# A minibinder against a glutamine amidotransferase domain

The target was the type-2 glutamine amidotransferase domain of *Chlamydia caviae* glutamine--fructose-6-phosphate aminotransferase: CGIFGYIGAKLAVPVVLDGLAKLEYRGYDSAGLAAVIPERLFVRKTVGRVDELRSSLEKENVPSSLAIGHTRWATHGVPTVKNAHPHVDENSACAIVHNGIIDNFKELRSLLISEGISFSSDTDSEVIAQLFAFRYQATGDLVHSFSWTLSQLQGSFSCGLIHKDHPNVLLCAAQESPLIIGLGEKESFIASDARAFLKHTKSIQALASGELAVVGLG

The starting minibinder had 63 residues: MKIRRADLEVDGSRFRIFLTDGNGLYVFPQPFASEILELDFTLDDVRYRARLLSDGRLEVERL

A model of the two together, with the target as the first chain:
Amino acid sequence: CGIFGYIGAKLAVPVVLDGLAKLEYRGYDSAGLAAVIPERLFVRKTVGRVDELRSSLEKENVPSSLAIGHTRWATHGVPTVKNAHPHVDENSACAIVHNGIIDNFKELRSLLISEGISFSSDTDSEVIAQLFAFRYQATGDLVHSFSWTLSQLQGSFSCGLIHKDHPNVLLCAAQESPLIIGLGEKESFIASDARAFLKHTKSIQALASGELAVVGLG
Amino acid sequence: MKIRRADLEVDGSRFRIFLTDGNGLYVFPQPFASEILELDFTLDDVRYRARLLSDGRLEVERL
Repeated sequence: CGIFGYIGAKLAVPVVLDGLAKLEYRGYDSAGLAAVIPERLFVRKTVGRVDELRSSLEKENVPSSLAIGHTRWATHGVPTVKNAHPHVDENSACAIVHNGIIDNFKELRSLLISEGISFSSDTDSEVIAQLFAFRYQATGDLVHSFSWTLSQLQGSFSCGLIHKDHPNVLLCAAQESPLIIGLGEKESFIASDARAFLKHTKSIQALASGELAVVGLG
Repeated sequence: MKIRRADLEVDGSRFRIFLTDGNGLYVFPQPFASEILELDFTLDDVRYRARLLSDGRLEVERL
């Protein structure tokens, strides 16, 4: 599985597509991306390889400076569009991409359902988006809501999160699953493998297990 | 491009702040205790104040 994210001066979707392609080195079963555009998230997912995702976007103009994407190979669940990353909350306000296993996802999912939240996928990963949105709706505090969400998770994860109302902020974190940040000129990257962005920058900061990062444009 | 890095410790927690032209990166361990995080640091004998705002913006000013 591969994570790639971009925030910066370039059009984000082409950068993310190229980054995901560098992370894809054998048969993967789904690919997707989410990008922040005015007043909403743009989301596109496909069953299959990154080339199929790219083809599905050839007629789209997505003017965004902030996007995240994911390539998945079968680790759990049947490969379907609904189970492909990114996952969004029920109001499509935020999107996440995630590598790892959330050991307590059933408990968190049951709690969120009891609060009236509808899930769109069978994945453990969707819990991150829904739990974040639940907290964010109550607090209005972006960074706190992300930090709080991570504190509720048991297991391994690396993730990136974007929000429709915060086009200049990319949130990410790592716990027992790799995530690396690339720092460029007026742009930044996140990736599960730094090779995906090395053509853009060699200035690298790996997240240690248990770290959260706020990646922004100043 | 110049990347400037400050490593800080507050209440036993280690923070990393990176300053680039037009970018900011703020790395901290979990758990995160504060809704607004303000840290003073010195980099190359110049004093700075970094503020992580509730909306995720990172503000850095020279003191």

The binder's third strand paired with the target segment from Gly210 to Gly218. On one side lay target Ile181, Leu183 and Leu207; on the other, the helix bearing Val143 and Ser147. Below, residues numbered above 100 are the target's, and all mutations are the binder's.

All structures and binding effects here were computed, and would need experiments to confirm them. Each design was built on the incumbent, the best so far, and compared with it.

## The loops around the paired strand

The first design was Met1Tyr + Ser54Glu + Gly56Asp. Met1 lay against Leu183, Gly184 and Glu185, Ser54 touched Asp141 and bonded to the Leu142 backbone, and Gly56 grazed a hydrophobic patch including Val143. Think of this trio as a predicted downgrade to binding. No reliable complex emerged, perhaps because the new carboxylates faced an acidic residue and a nonpolar surface.

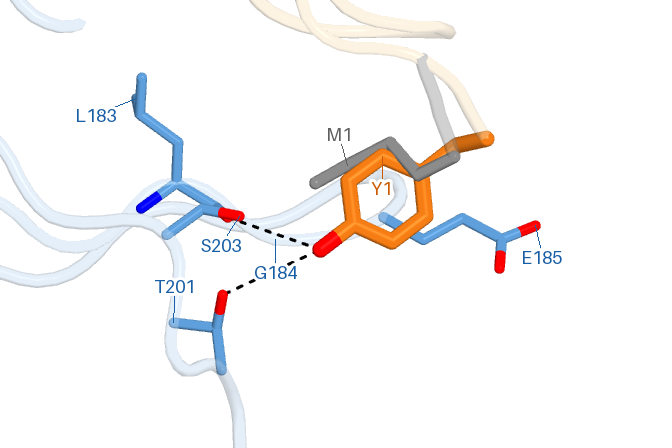
Met1Tyr near target Leu183, Gly184 and Glu185, with the old side chain gray, the new one orange and the target blue. Throughout, dashed lines are the polar contacts of just the one model drawn; the description keeps to bonds found in a majority of the models.

Next came Gly24Pro + Ala33Asn + Arg57Val. Gly24 made a backbone hydrogen bond with Gly216, Ala33 had no lasting contact, and Arg57 brushed Val169. In our computational screen, the combination was predicted to strengthen binding greatly, and it became the incumbent. Pro24 kept the bond and added packing against Gly216, while Asn33 and Val57 made no stable contact. Proline may have stiffened the strand's entrance, though its contribution was not isolated.

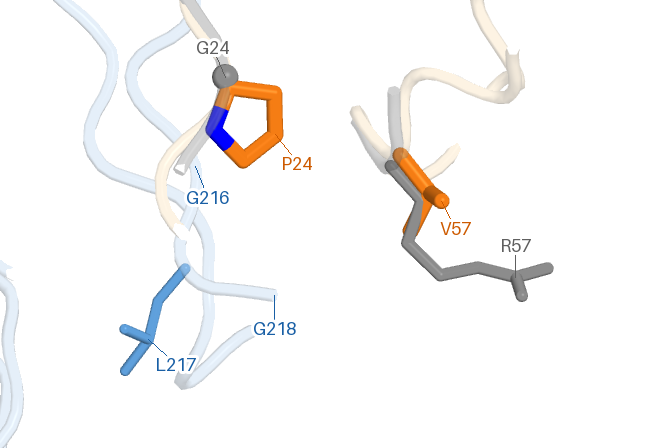
Gly24Pro and Arg57Val, with target Gly216, Leu217 and Gly218.

Gly22Ala + Asn23Tyr + Tyr26Asp altered three hydrogen-bonding residues, whose partners were the backbones of Gly218, Glu187 and Val214, respectively. This variant's predicted grip was far looser than before. Its placement was uncertain. Glycine and asparagine suit tight turns, and aspartate is a poor strand former, so any of the three could have disturbed the pairing.

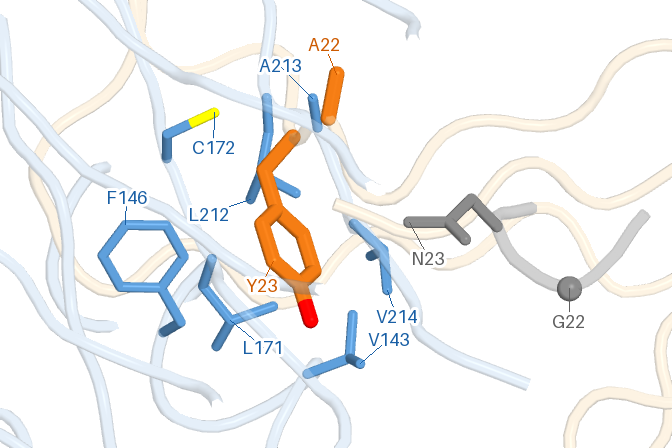
Asn23Tyr and Gly22Ala overlaid on the incumbent's pose, with target Val143, Phe146, Leu212 and Val214.

## The paired strand and its neighbours

In Leu25Met + Asp55Glu, the original leucine rested on Ile181, Leu183 and Val215, and the aspartate only skimmed Leu142, His166 and Val169. Following these mutations, the binder was predicted to bind more weakly. Met25 kept those partners and reached Gln205, and the Glu55 backbone bonded to His166, but Pro24 lost its packing against Gly216. The contacts did not clearly explain the decline.

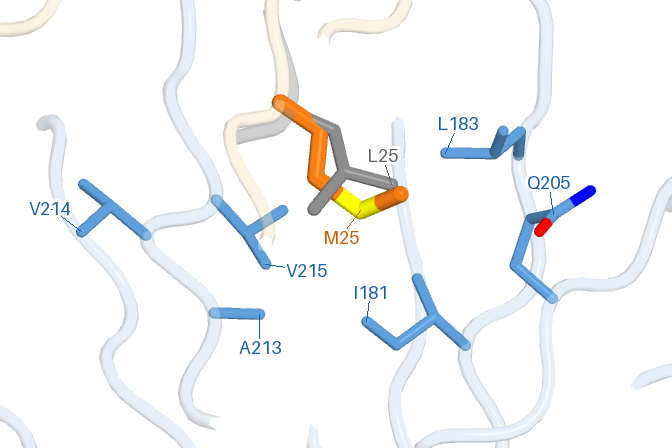
Leu25Met among target Ile181, Leu183, Gln205 and Val215.

Asn23Val + Leu25Ala + Gln30Glu touched both ends of the strand. Asn23 met Lys186 and Glu187, Leu25 covered its hydrophobic patch, and Gln30 contacted Leu150, Gly210 and Leu212. With these mutations, the modelled complex seemed far more loosely bound, and had no dependable geometry. Plausibly, valine forfeited a hydrogen bond, alanine left a gap, and glutamate put charge against leucines.

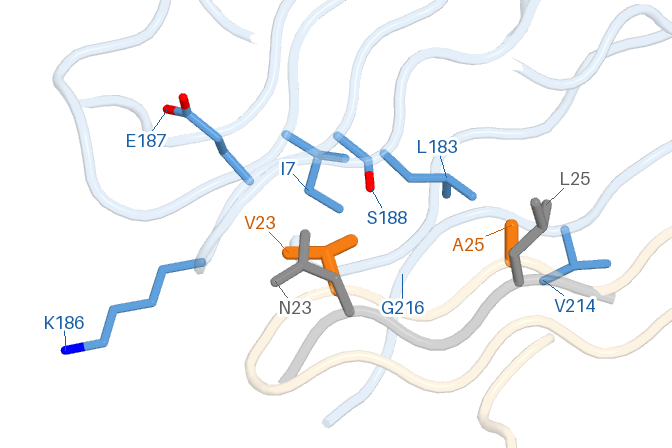
Asn23Val and Leu25Ala near target Leu183, Lys186, Glu187 and Ser188.

Phe18His + Val27Phe + Phe32Asn replaced three nonpolar residues. Phe18 leaned on Leu183 and Gln205, Val27 on Leu207 and Glu211, and Phe32 on Ser147. Against the target, this variant was predicted to perform far worse than the incumbent. No convincing arrangement was found. Crowding at 27 or added polarity at 18 and 32 may have been responsible.

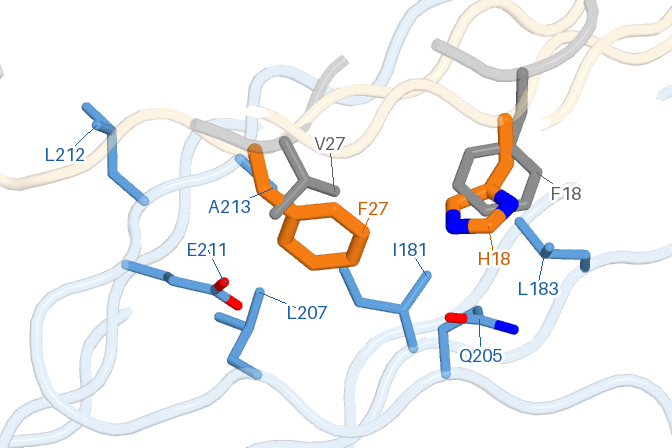
Val27Phe and Phe18His, with target Leu183, Gln205, Leu207 and Glu211.

Phe18Tyr + Gly22Leu revisited the ring over Leu183 and Gln205 and the glycine bonded to Gly218. Think of this pair as a large predicted downgrade. Yet Tyr18 added a hydrogen bond to Gln205, and Leu22 touched Lys186 while keeping its backbone bond. The contacts gave no explanation, though losing glycine may have strained the loop, as it may have with Gly22Ala.

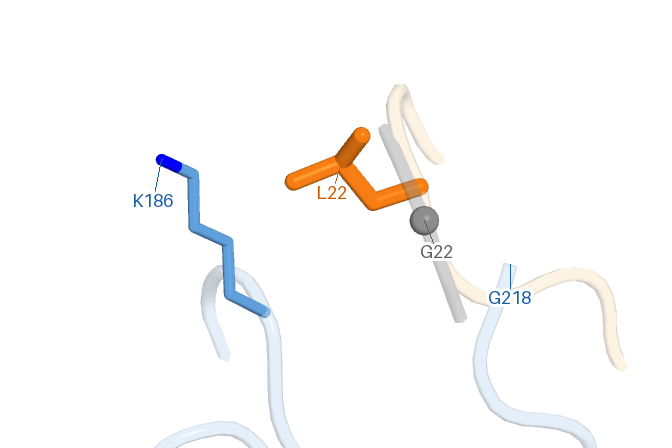
Gly22Leu beside target Lys186 and Gly218.

Leu25Asn + Asp55Ser changed the leucine on Ile181, Leu183 and Val215, and the aspartate at the interface's fringe. In our computational screen, the pair was predicted to strengthen binding, and it was carried forward. Asn25 still touched Leu183 and Val215 and now hydrogen-bonded to Ser188 and the Gly216 backbone. Ser55 stayed peripheral, Thr20 gained a bond to Gly218, and Asn23 released Lys186 and Glu187. A small amide probably suited the patch's polar rim, although removing the charge at 55 may also have helped.

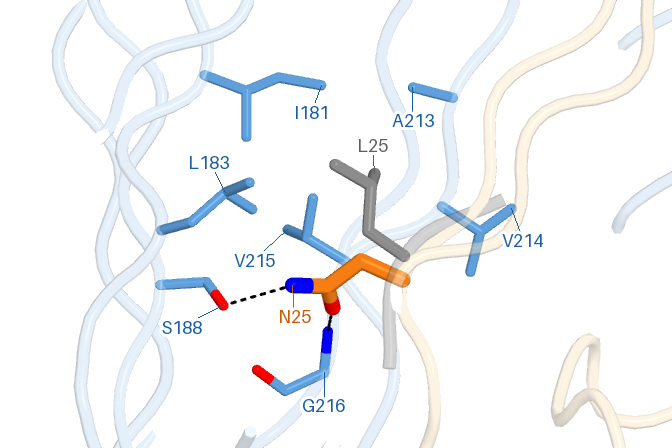
Leu25Asn with target Leu183, Ser188, Val215 and Gly216.

## The strand beside Val214 and Glu211

In Tyr26Trp + Val57Ala, the tyrosine had both paired with and leaned against Val214, whereas the valine scarcely reached Val169. The variant's predicted grip was much looser than before. It could not be placed reliably. Position 26 was the likelier cause, since a bulkier ring could have upset a close fit.

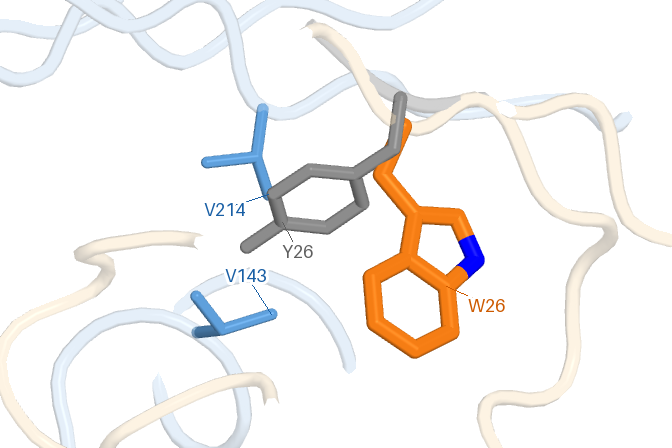
Tyr26Trp near target Val143 and Val214.

Tyr26Leu + Leu52Arg changed the same tyrosine and a leucine resting on Val143. Following these mutations, the binder was expected to bind far more weakly. Leu26 kept the backbone bond but lost the packing, Arg52 exchanged Val143 for a salt bridge with Asp141, and Asn25 lost its bond to Ser188. The salt bridge apparently could not repay those losses.

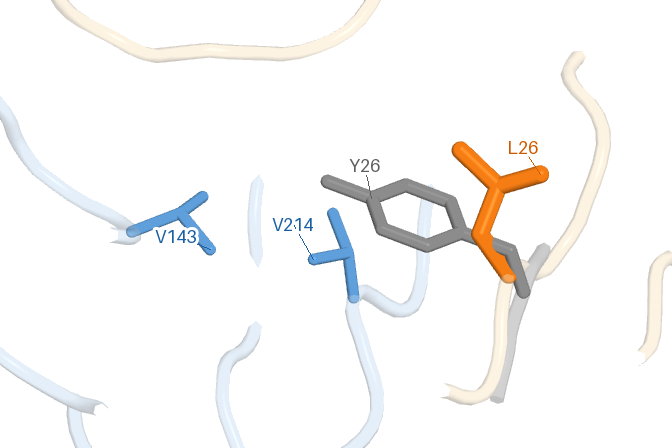
Tyr26Leu near target Val143 and Val214.

Arg16Tyr + Val57Ala removed an arginine that hydrogen-bonded to Gln205 and formed a salt bridge with Glu211, along with the valine near Val169. With this pair, the modelled complex seemed about as tightly bound, so the incumbent stayed. The binder shifted: Tyr16 settled on Leu183, Ile3 and Phe18 left it, and Ser13 bonded to Glu211. New contacts seemingly offset the old. Tolerance of Ala57 here also pointed to Trp26 as the earlier problem.

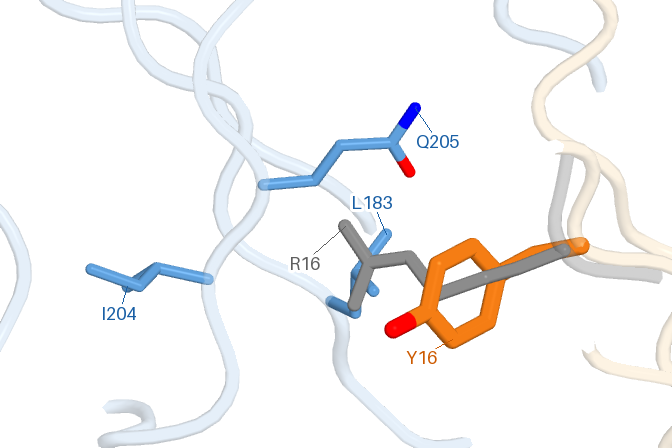
Arg16Tyr with target Leu183, Ile204 and Gln205, the earlier binder overlaid on the new pose.

In Met1His + Val27Asn, the methionine had only grazed Glu185, while the valine sat against Leu207, Glu211 and Ala213. Against the target, the variant was predicted to perform far worse than the incumbent. No trustworthy binding mode appeared. Asparagine at 27 probably cost both nonpolar packing and valine's preference for strands.

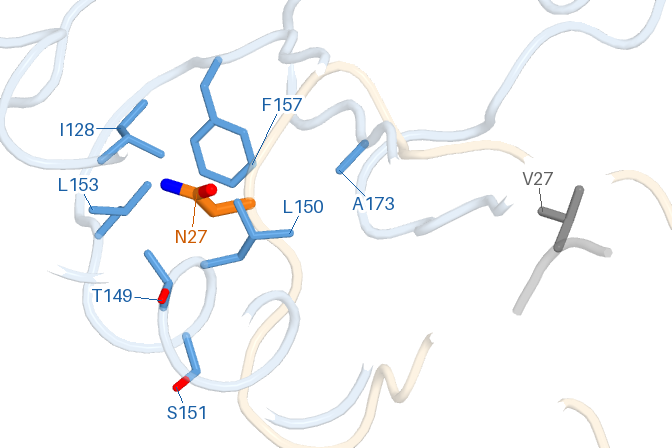
Val27Asn overlaid on the incumbent's pose, with target Leu150, Phe157 and Ala173.

Phe28Trp + Pro29Ile changed adjacent strand residues. Phe28 touched Val143 and Leu212 and paired with the latter's backbone, while Pro29 hardly met Gly210 and Glu211. Think of this pair as a large predicted upgrade; it became the incumbent.

The strand slid by two residues. Tyr26 now paired with Gly216, Trp28 with Val214, Gln30 with Leu212 and Phe32 with Gly210. Ile29 took over the contacts with Leu207 and Glu211, Val27 moved onto Ile181, Leu183 and Val215, and Phe32 entered a pocket lined by Leu150, Phe157 and Ala173. Proline lacks a backbone NH, so replacing it may have allowed a longer regular strand, though neither mutation was tried alone.

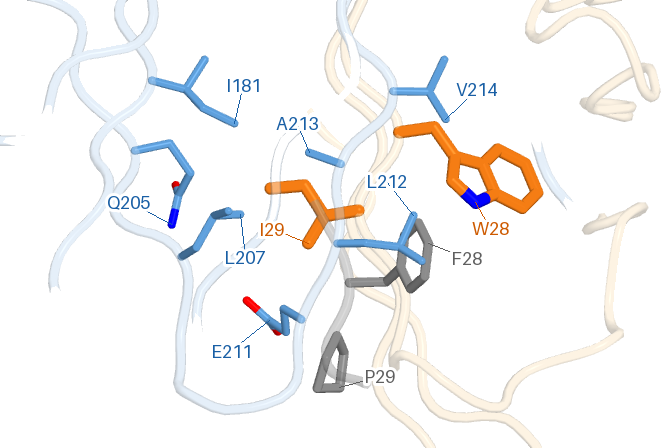
Phe28Trp and Pro29Ile with target Leu207, Glu211, Leu212 and Val214, the earlier binder overlaid on the new pose.

## From the Lys186 loop to the Phe157 pocket

Asn25Lys + Trp28Val followed. Asn25 now bonded to Ser188 and the backbones of Gly184 and Glu187, and Trp28 paired with Val214. In our computational screen, these mutations were predicted to weaken binding. Val28 kept the pairing. Lys25 touched more of the loop but lost the Glu187 bond, and Asn23 let go of Lys186. The long cation may have fitted less well than the compact amide, although losing tryptophan could also have mattered.

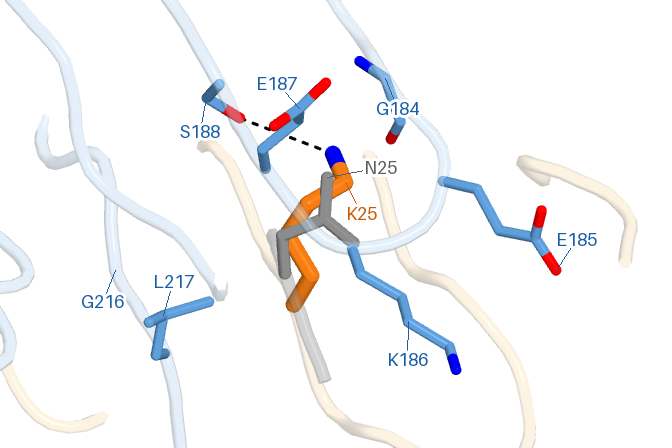
Asn25Lys against the target stretch from Gly184 to Ser188.

In Asn23Asp + Gln30Ala, the asparagine had touched Glu185 and bonded to the Lys186 backbone, while the glutamine paired with and covered Leu212. The variant's predicted grip was no tighter or looser than before, and it was not kept. Both hydrogen bonds survived, although Ala30 lost the packing and Asn25 its bond to Ser188. Position 30 seemed to contribute mainly through its backbone.

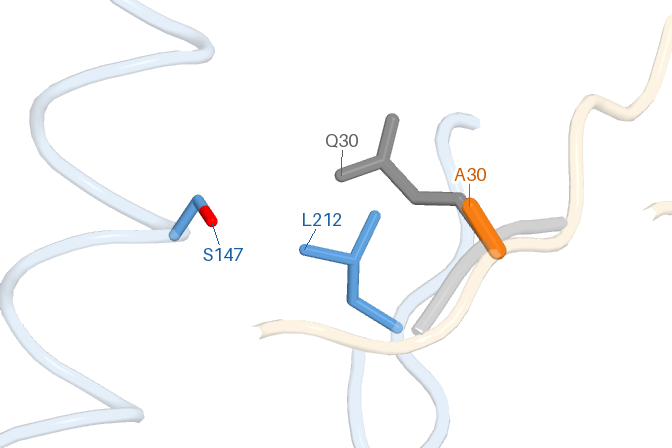
Gln30Ala with target Ser147 and Leu212.

Pro24Thr + Phe32Leu + Ser54Asn altered the proline touching Lys186 and paired with Gly218, the phenylalanine in the pocket, and the serine bonded to Leu142 and Val143. Following these mutations, the binder was predicted to bind about as strongly, leaving the incumbent in place. All three kept their backbone bonds, and Leu32 retained every pocket partner except Ala173. In this register, neither proline at 24 nor an aromatic ring at 32 appeared essential.

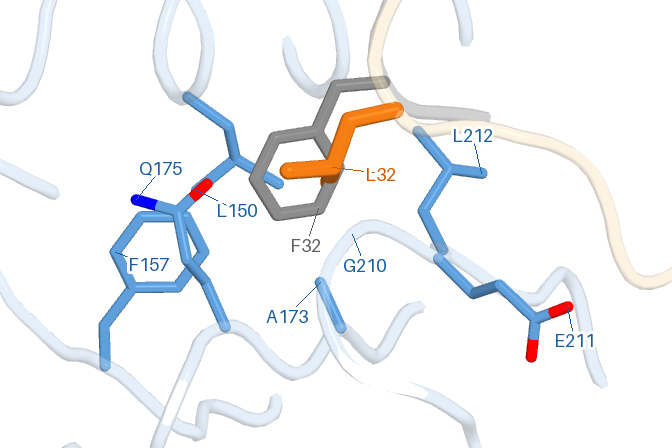
Phe32Leu among target Leu150, Phe157, Ala173, Gln175 and Leu212.

Phe18Gly + Val27Met changed the ring on Leu183 and Gln205 and the valine on Ile181, Leu183 and Val215. With these mutations, the modelled complex seemed just as tightly bound, and the incumbent remained. Gly18 retained little contact, but Met27 reached Gln205 in place of Val215, and Ile29 gained Ile181 and Gln205. These neighbours may have compensated for the missing ring.

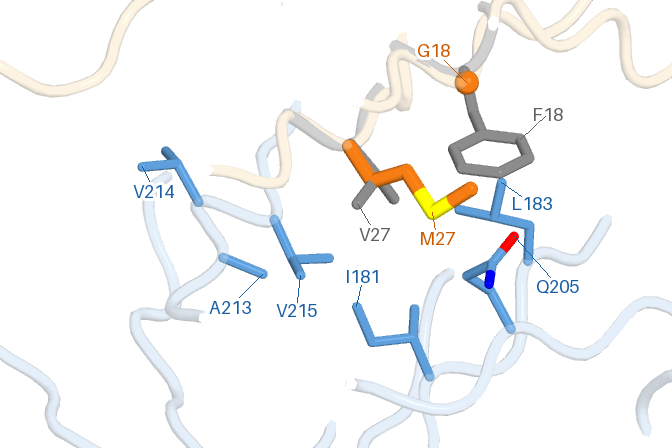
Val27Met and Phe18Gly, with target Ile181, Leu183, Gln205 and Val215.

## What the target asked of a binder

The best design carried Gly24Pro + Leu25Asn + Phe28Trp + Pro29Ile + Ala33Asn + Asp55Ser + Arg57Val, and was predicted to bind far better than the start: MKIRRADLEVDGSRFRIFLTDGNPNYVWIQPFNSEILELDFTLDDVRYRARLLSSGVLEVERL

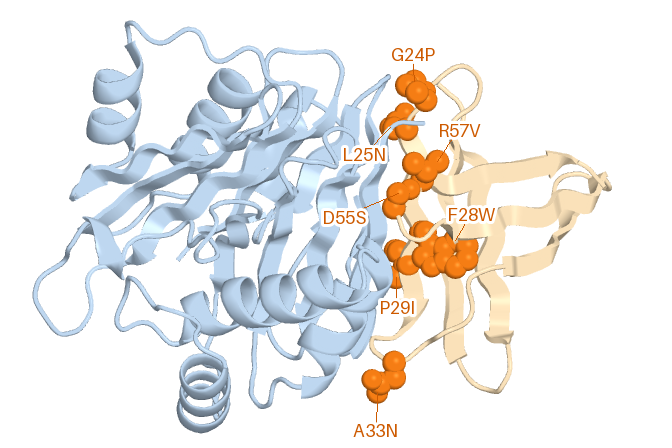
The final complex, with the target pale blue, the binder pale orange and side chains that differ from the start as orange spheres.

The predictions favored extended backbone pairing, with binder positions 24, 26, 28, 30 and 32 running along target Gly218 to Gly210. They favored nonpolar side chains at 27 and 29 over Ile181, Leu183 and Leu207, phenylalanine or leucine at 32 in the Phe157 pocket, and leucine at 52 against Val143 and Val214. Beside the Lys186 loop, small hydrogen-bonding residues suited best: asparagine at 25, and asparagine or aspartate at 23.

Because mutations came in groups, the warnings were less certain. The predictions argued against proline within the paired strand, replacing Gly22 or Tyr26, a polar residue at 27, and new charges near Asp141 and Val143. Extra contacts alone did not ensure stronger predicted binding.